Client: One phenylalanine on a loop of this DUF3168 domain-containing protein, from unclassified Bacteroidota, touches both helices of a 63-residue minibinder.

The target is: MKRIYEGVAKLIQDNVFEIAWIDQDTGQLEYYTLRPGLDFPAALIDVSYTDCQNNGAGQEQRCTVEINVRLVFEVWSEANMAAPESVRDLALSFYDIIDKVRLALHARKIATGEVLYRTSVRPERREDGLKVFNMSFRCKTTEK

The starting binder is: QNPSLRWNFWNTPPARELFRAARALSLVLYIKAAKGDPDAKEMLKELEKVMREVIQEFRRAQQ

Predicted complex (target, then binder):
Amino acid sequence: MKRIYEGVAKLIQDNVFEIAWIDQDTGQLEYYTLRPGLDFPAALIDVSYTDCQNNGAGQEQRCTVEINVRLVFEVWSEANMAAPESVRDLALSFYDIIDKVRLALHARKIATGEVLYRTSVRPERREDGLKVFNMSFRCKTTEK
Amino acid sequence: QNPSLRWNFWNTPPARELFRAARALSLVLYIKAAKGDPDAKEMLKELEKVMREVIQEFRRAQQ
């Protein structure tokens, strides 16, 4: 539930100082007027339960939890860069930060005891000058 | 707690300034390292080590 979200957010906060904004994914990239009200790089976290199975005759359930982390970067931050030839080098730095997020989360235990395993990394094509990567994880939890 | 469900890194003004400066420095170093500067690569490793220690100290102070 919220504790899984908080556990994931805490691991990113503690291990990836480069991430300036950590929040729930509430549609910030889909609904905005001029630009999203975020600092970049940002991590937007979505948690969903899938395949909840009853555990015995009681109220307990064993659930698969799917976590998606959208890592959001500004592509055209040339204003912070010296020359246009540095744009390629800046884009390569996104991969380094993405890898640090993997290291912070994959095979790691969150505070509530669940262990996260990465299932995919997929780029997200956009028309708005943002570069987004969807990094997906899975864990199991018991709901009482 | 989190008033907008956002995780704000340690929200004292000195902490925000420290992390902002660290991120700005890391950006410069990532670009230099991508160009093959071995001093920048070493400086990135040191920056990460320092920032891990800073984060650990802020965690202790919040308990």

Consultant: That is target Phe17, surrounded by binder Phe19, Ala22, Ser26, Leu47 and Met51. All structures and binding outcomes here are computed, not measured. Each mutant carries swaps in the parent, the best binder so far.

Client: Trp7 touches target Glu6 and Ala9, while Arg59 meets target Lys10, Gln13 and Asp14. With Trp7 to Ile and Arg59 to Lys, does the binder hold on as well?

Consultant: About as well, by prediction, so the parent stays. Ile7 gains a backbone hydrogen bond with target Ile22. Lys59 keeps the salt bridge to target Asp14 but loses the hydrogen bond to Gln13. These changes may offset each other.

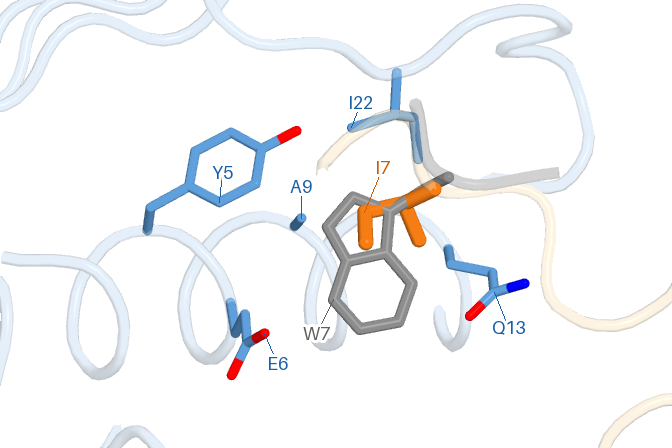
Trp7 (gray) to Ile (orange), with target Glu6, Ala9 and Ile22 in blue. Only one of the repeated predictions is pictured each time, with dashes for its possible hydrogen bonds; a bond that most other predictions lack is treated as absent in the text.

Client: Leu5 contacts target Tyr5 and Gln24, and Trp10 rests on target Gln13. Do Leu5 to Tyr, Trp10 to Arg and Arg59 to Lys improve binding?

Consultant: Yes, predicted binding improves, and this becomes the parent. Arg10 hydrogen-bonds to the target backbone at Phe17 and Ile19, binder Tyr5 grazes target Ile22, and Lys59 behaves as before. Arginine suits exposed backbone carbonyls, a plausible but unisolated cause.

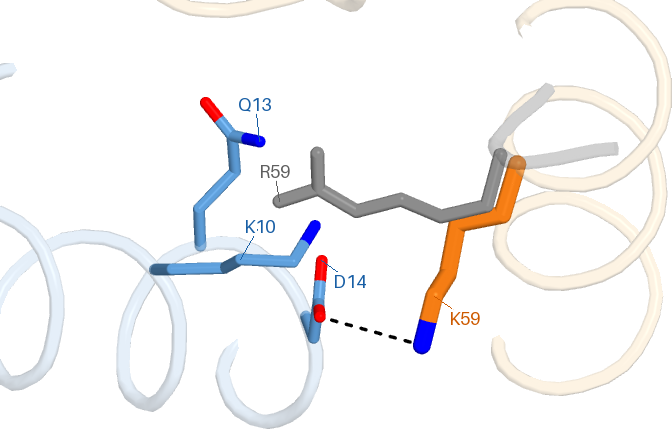
Arg59 to Lys, with target Lys10, Gln13 and Asp14.

Client: Arg23 lies against target Glu18 and Ala20, Ser26 against Phe17, and Tyr30 against Glu18, Ser93 and Asp96. Do Arg23 to Ile, Ser26 to His and Tyr30 to Thr cost anything?

Consultant: Yes, much of the predicted binding, so the parent stands. No reliable complex emerges. Histidine may crowd target Phe17, but any of the three could be responsible.

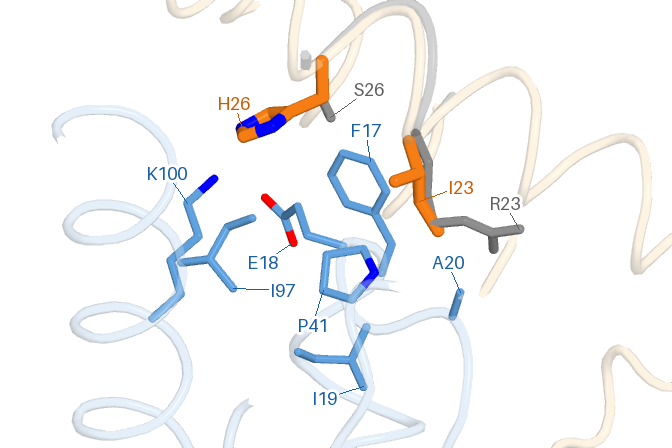
Arg23 to Ile and Ser26 to His, with target Phe17, Glu18 and Ala20.

Client: Asn8 touches target Gln13, and Ser26 target Phe17. Do Asn8 to Ser and Ser26 to Thr improve affinity?

Consultant: No, expected affinity drops sharply, and neither is kept. The binder's placement is uncertain. Threonine's branched side chain may fit poorly in the helix beside target Phe17.

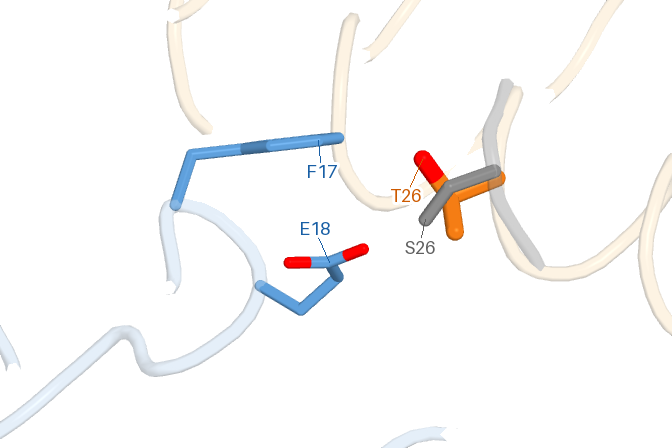
Ser26 to Thr, with target Phe17 and Glu18.

Client: Evaluate Phe9 to Tyr, Leu27 to Met and Tyr30 to Ser. Phe9 touches target Gln13, Leu27 touches target Leu90, and Tyr30 hydrogen-bonds to target Glu18.

Consultant: This mutant probably outperforms the parent, and replaces it. Tyr9 adds hydrogen bonds to target Asp14 and the Gln13 backbone, while Met27 reaches target Ser93. Ser30 bonds to target Asp96, and binder Ser26 takes over the bond to Glu18. The richer polar network may explain the gain.

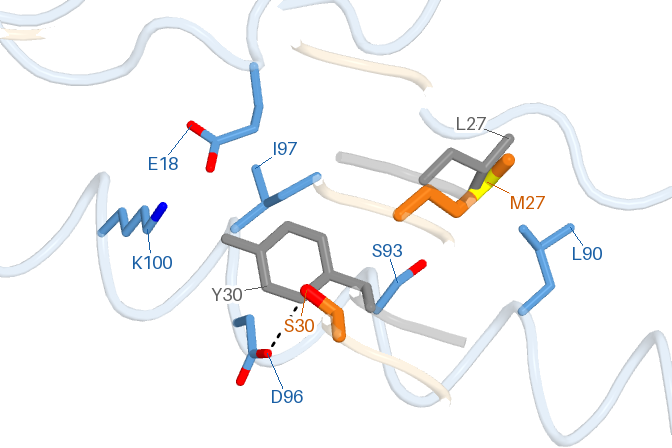
Tyr30 to Ser and Leu27 to Met, with target Glu18, Leu90, Ser93 and Asp96.

Client: Trp7 now brushes target Lys10 and Gln13, Tyr9 makes those bonds, and Leu47 leans on target Phe17. What happens with Trp7 to Leu, Tyr9 to Ser and Leu47 to Ala?

Consultant: Predicted binding falls steeply, so the parent stays. There is no dependable structure, but serine probably cannot span tyrosine's reach, and alanine would cover less of target Phe17.

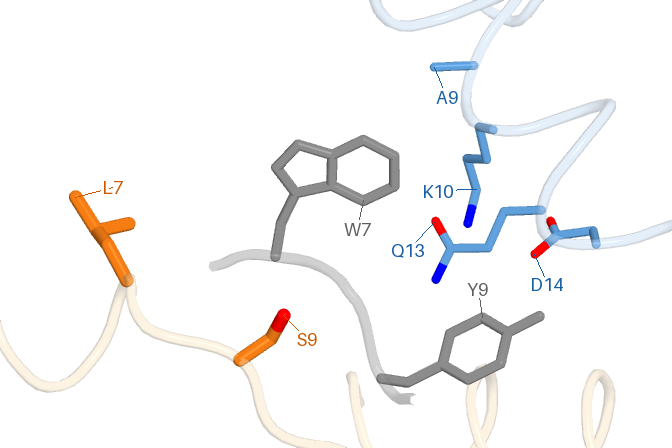
Trp7 to Leu and Tyr9 to Ser, laid onto the parent's pose, with target Lys10, Gln13 and Asp14.

Client: Gln1 has no lasting contact, binder Tyr5 touches target Ile22, and Ser26 meets target Phe17 and Glu18. With Gln1 to Asn, Tyr5 to Trp and Ser26 to Glu, does it hold as well?

Consultant: No, far less well in the model, and the mutant is dropped. Asn1 reaches target Trp21, while Trp5 loses steady contact. Glu26 forms a salt bridge with target Lys100 but sits near target Glu18 and Asp96, whose repulsion may outweigh it.

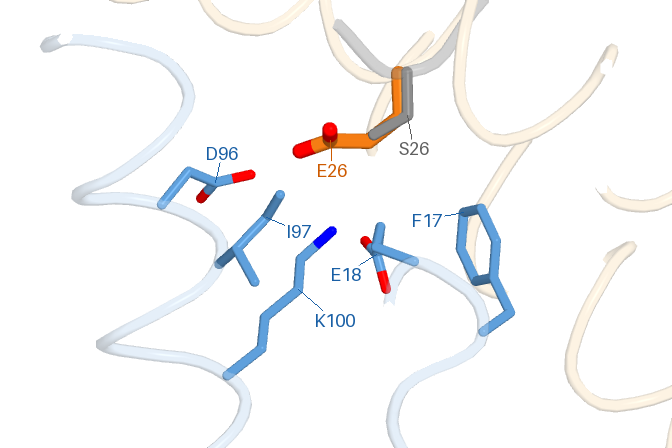
Ser26 to Glu, with target Phe17, Glu18, Asp96 and Lys100.

Client: Asn2 and Pro3 lack steady contacts, and Met51 rests on target Phe17. Do Asn2 to Asp, Pro3 to Ile and Met51 to Lys improve binding?

Consultant: No, computed binding declines greatly, and the parent remains. The bound arrangement is unclear, though burying lysine's charge beside target Phe17 is plausibly costly.

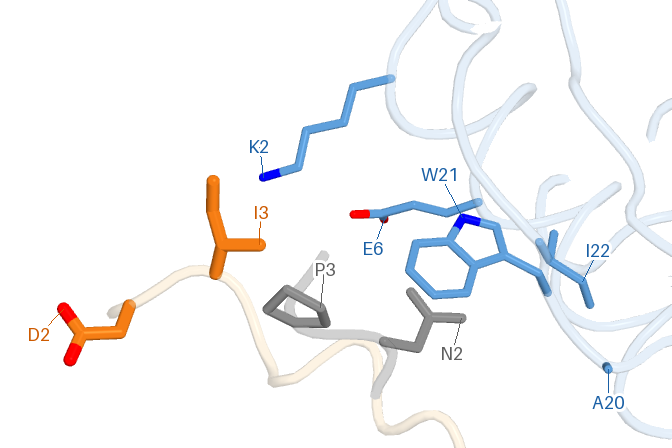
Pro3 to Ile and Asn2 to Asp, laid onto the parent's pose, with target Trp21 and Ile22.

Client: Do Asn2 to Pro, Trp7 to Phe and Tyr9 to Glu cost anything? Of these, only Tyr9 engages closely, at target Gln13 and Asp14.

Consultant: Yes, predicted binding weakens, so none is kept. The binder shifts, Glu9 bonds only to target Gln13, and binder Arg10 loses its bonds to the target backbone. Repulsion between Glu9 and target Asp14 may contribute.

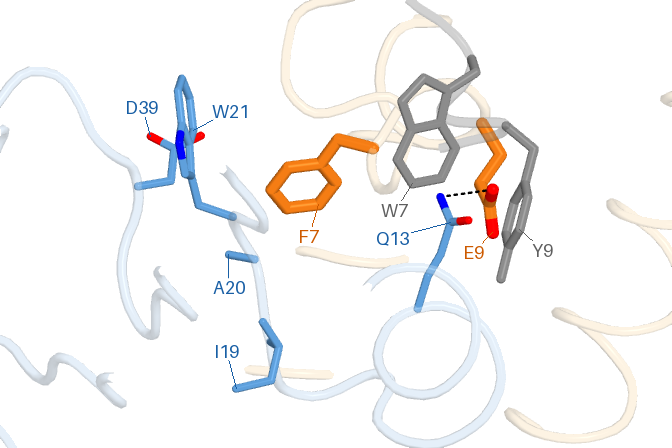
Trp7 to Phe and Tyr9 to Glu, with the parent laid onto the new pose near target Gln13, Ile19 and Trp21.

Client: Gln1 has no regular partner, and Trp7 skims target Lys10 and Gln13. Do Gln1 to Asn and Trp7 to Tyr improve affinity?

Consultant: No, expected affinity is steady, and the parent stays. Neither new residue contacts the target consistently, suggesting these positions contribute little.

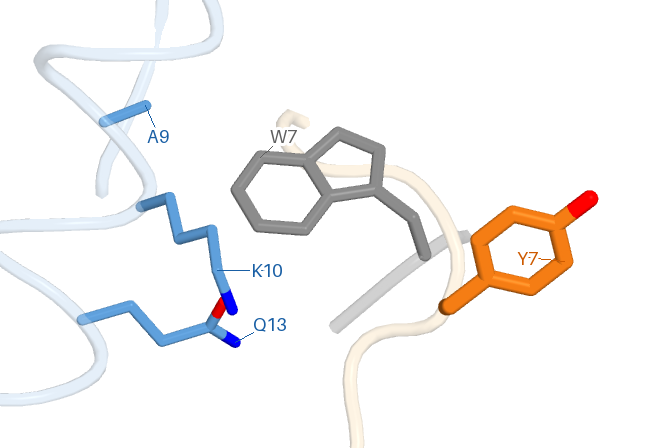
Trp7 to Tyr, with target Ala9, Lys10 and Gln13.

Client: Evaluate Leu47 to Phe and Ile55 to Ala. Leu47 touches target Phe17, and Ile55 target Asp14.

Consultant: It probably underperforms the parent by far, and is set aside. No trustworthy pose results. The larger ring may crowd target Phe17, or alanine may leave a gap.

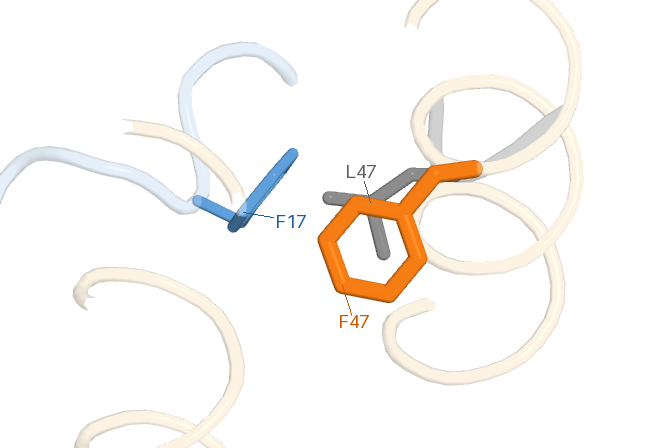
Leu47 to Phe, with target Phe17.

Client: Ser4 grazes target Asp23. Glu48 pairs with target Lys100 but lies near target Glu18. What happens with Ser4 to Gly and Glu48 to Asn?

Consultant: Predicted binding goes up, and both carry forward. Gly4 makes a backbone hydrogen bond to target Tyr5, and Asn48 hydrogen-bonds to target Lys100, probably keeping that partner without repelling Glu18. Binder Pro3, Arg23 and Met27 gain contacts with target Trp21, Pro41 and Phe94, respectively.

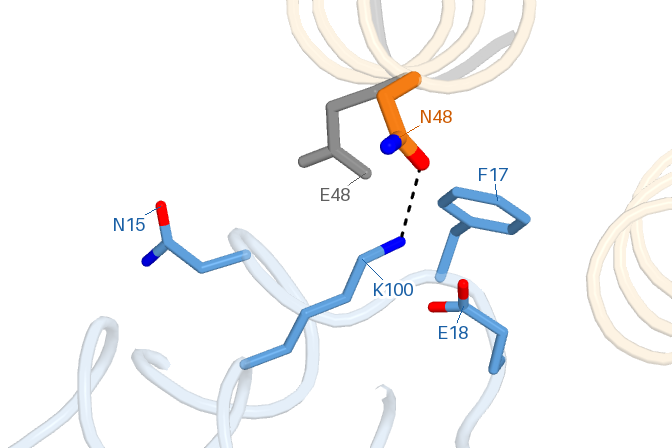
Glu48 to Asn, with target Glu18 and Lys100.

Client: Asn8 just brushes target Gln13, and Phe58 has no steady contact. With Asn8 to Gly and Phe58 to Leu, does it hold as well?

Consultant: Yes, and even better by prediction, making this the parent. Neither new residue steadily touches the target, so contacts don't explain the gain.

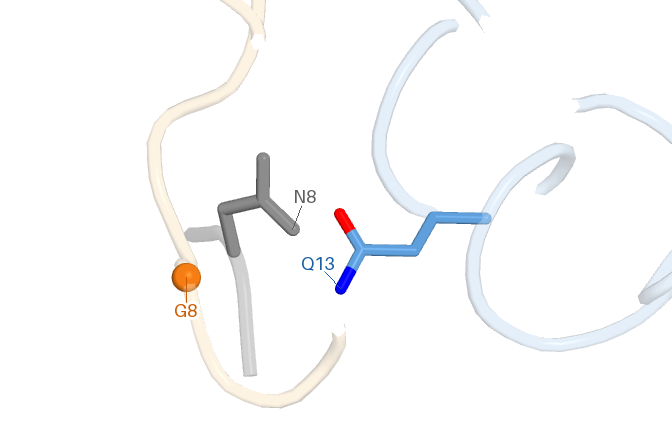
Asn8 to Gly, with target Gln13.

Client: Neither Ala24 nor Gln56 engages the target. Do Ala24 to Glu and Gln56 to Glu improve binding?

Consultant: No, modelled binding is on a par, and the parent stands. Both glutamates stay off the interface, presumably why their charge is tolerated.

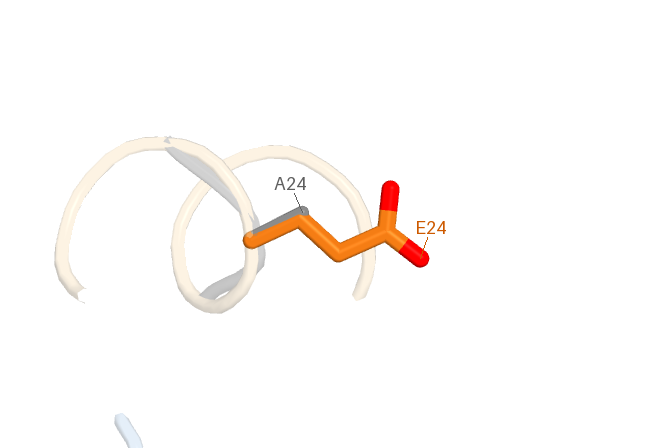
Ala24 to Glu, with no target residue near enough to draw.

Client: Asn2 now contacts target Trp21 and Ile22, Arg6 has no steady partner, and Phe19 lies against target Phe17. Do Asn2 to Thr, Arg6 to Met and Phe19 to Glu cost anything?

Consultant: Yes, the predicted loss is large, and none is kept. With no convincing pose, the cause is uncertain, but replacing an aromatic neighbor of target Phe17 with a charge is a likely factor.

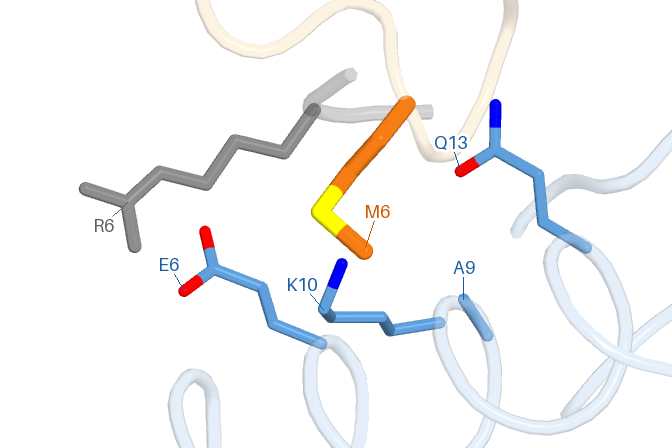
Arg6 to Met, with target Glu6, Ala9, Lys10 and Gln13.

Client: Ser30 touches target Ser93 and bonds to Asp96, while Ile55 rests on target Asp14. Do Ser30 to Pro and Ile55 to Ser improve affinity?

Consultant: No, computed affinity drops heavily, so the parent stays. Pro30 loses the bond to target Asp96, Ser55 scarcely reaches target Asp14, and binder Ser26 loses its bond to target Glu18. Proline may distort the helix, though both mutants that shrink Ile55 fare badly.

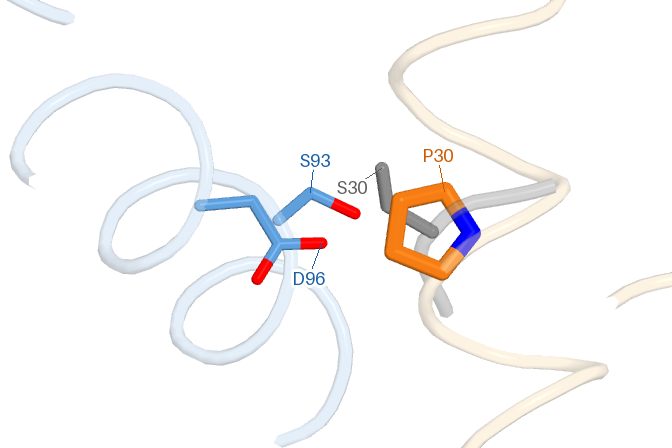
Ser30 to Pro, with target Ser93 and Asp96.

Client: Which design is best overall?

Consultant: The parent completed by Asn8 to Gly and Phe58 to Leu. It is predicted to bind far better than the start, with a confidently modelled interface.

Its sequence is: QNPGYRWGYRNTPPARELFRAARALSMVLSIKAAKGDPDAKEMLKELNKVMREVIQELKRAQQ

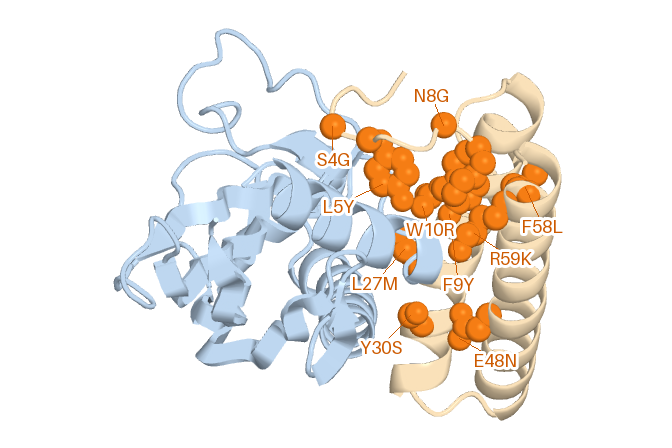
The final complex, with the target pale blue, the binder pale orange and side chains that differ from the start as orange spheres.

Client: What does this target want from a binder?

Consultant: The swaps come in groups, so individual roles are inferred. The predictions favor a nonpolar pocket for target Phe17, built from binder Phe19, Ala22, Leu47 and Met51, with a bulky Ile55 against target Asp14. They also favor long hydrogen-bond donors: Tyr9 for target Gln13 and Asp14, and Arg10 for the target loop's backbone.

Near target Glu18, Asp96 and Lys100, they prefer small, neutral, polar side chains, namely binder Ser26, Ser30 and Asn48, with Met27 lying along the target helix. Binder positions 7, 24 and 56 appear more tolerant. They disfavor charging the pocket, resizing Leu47, enlarging Ser26, shortening Tyr9 or Ile55, and placing proline at position 30.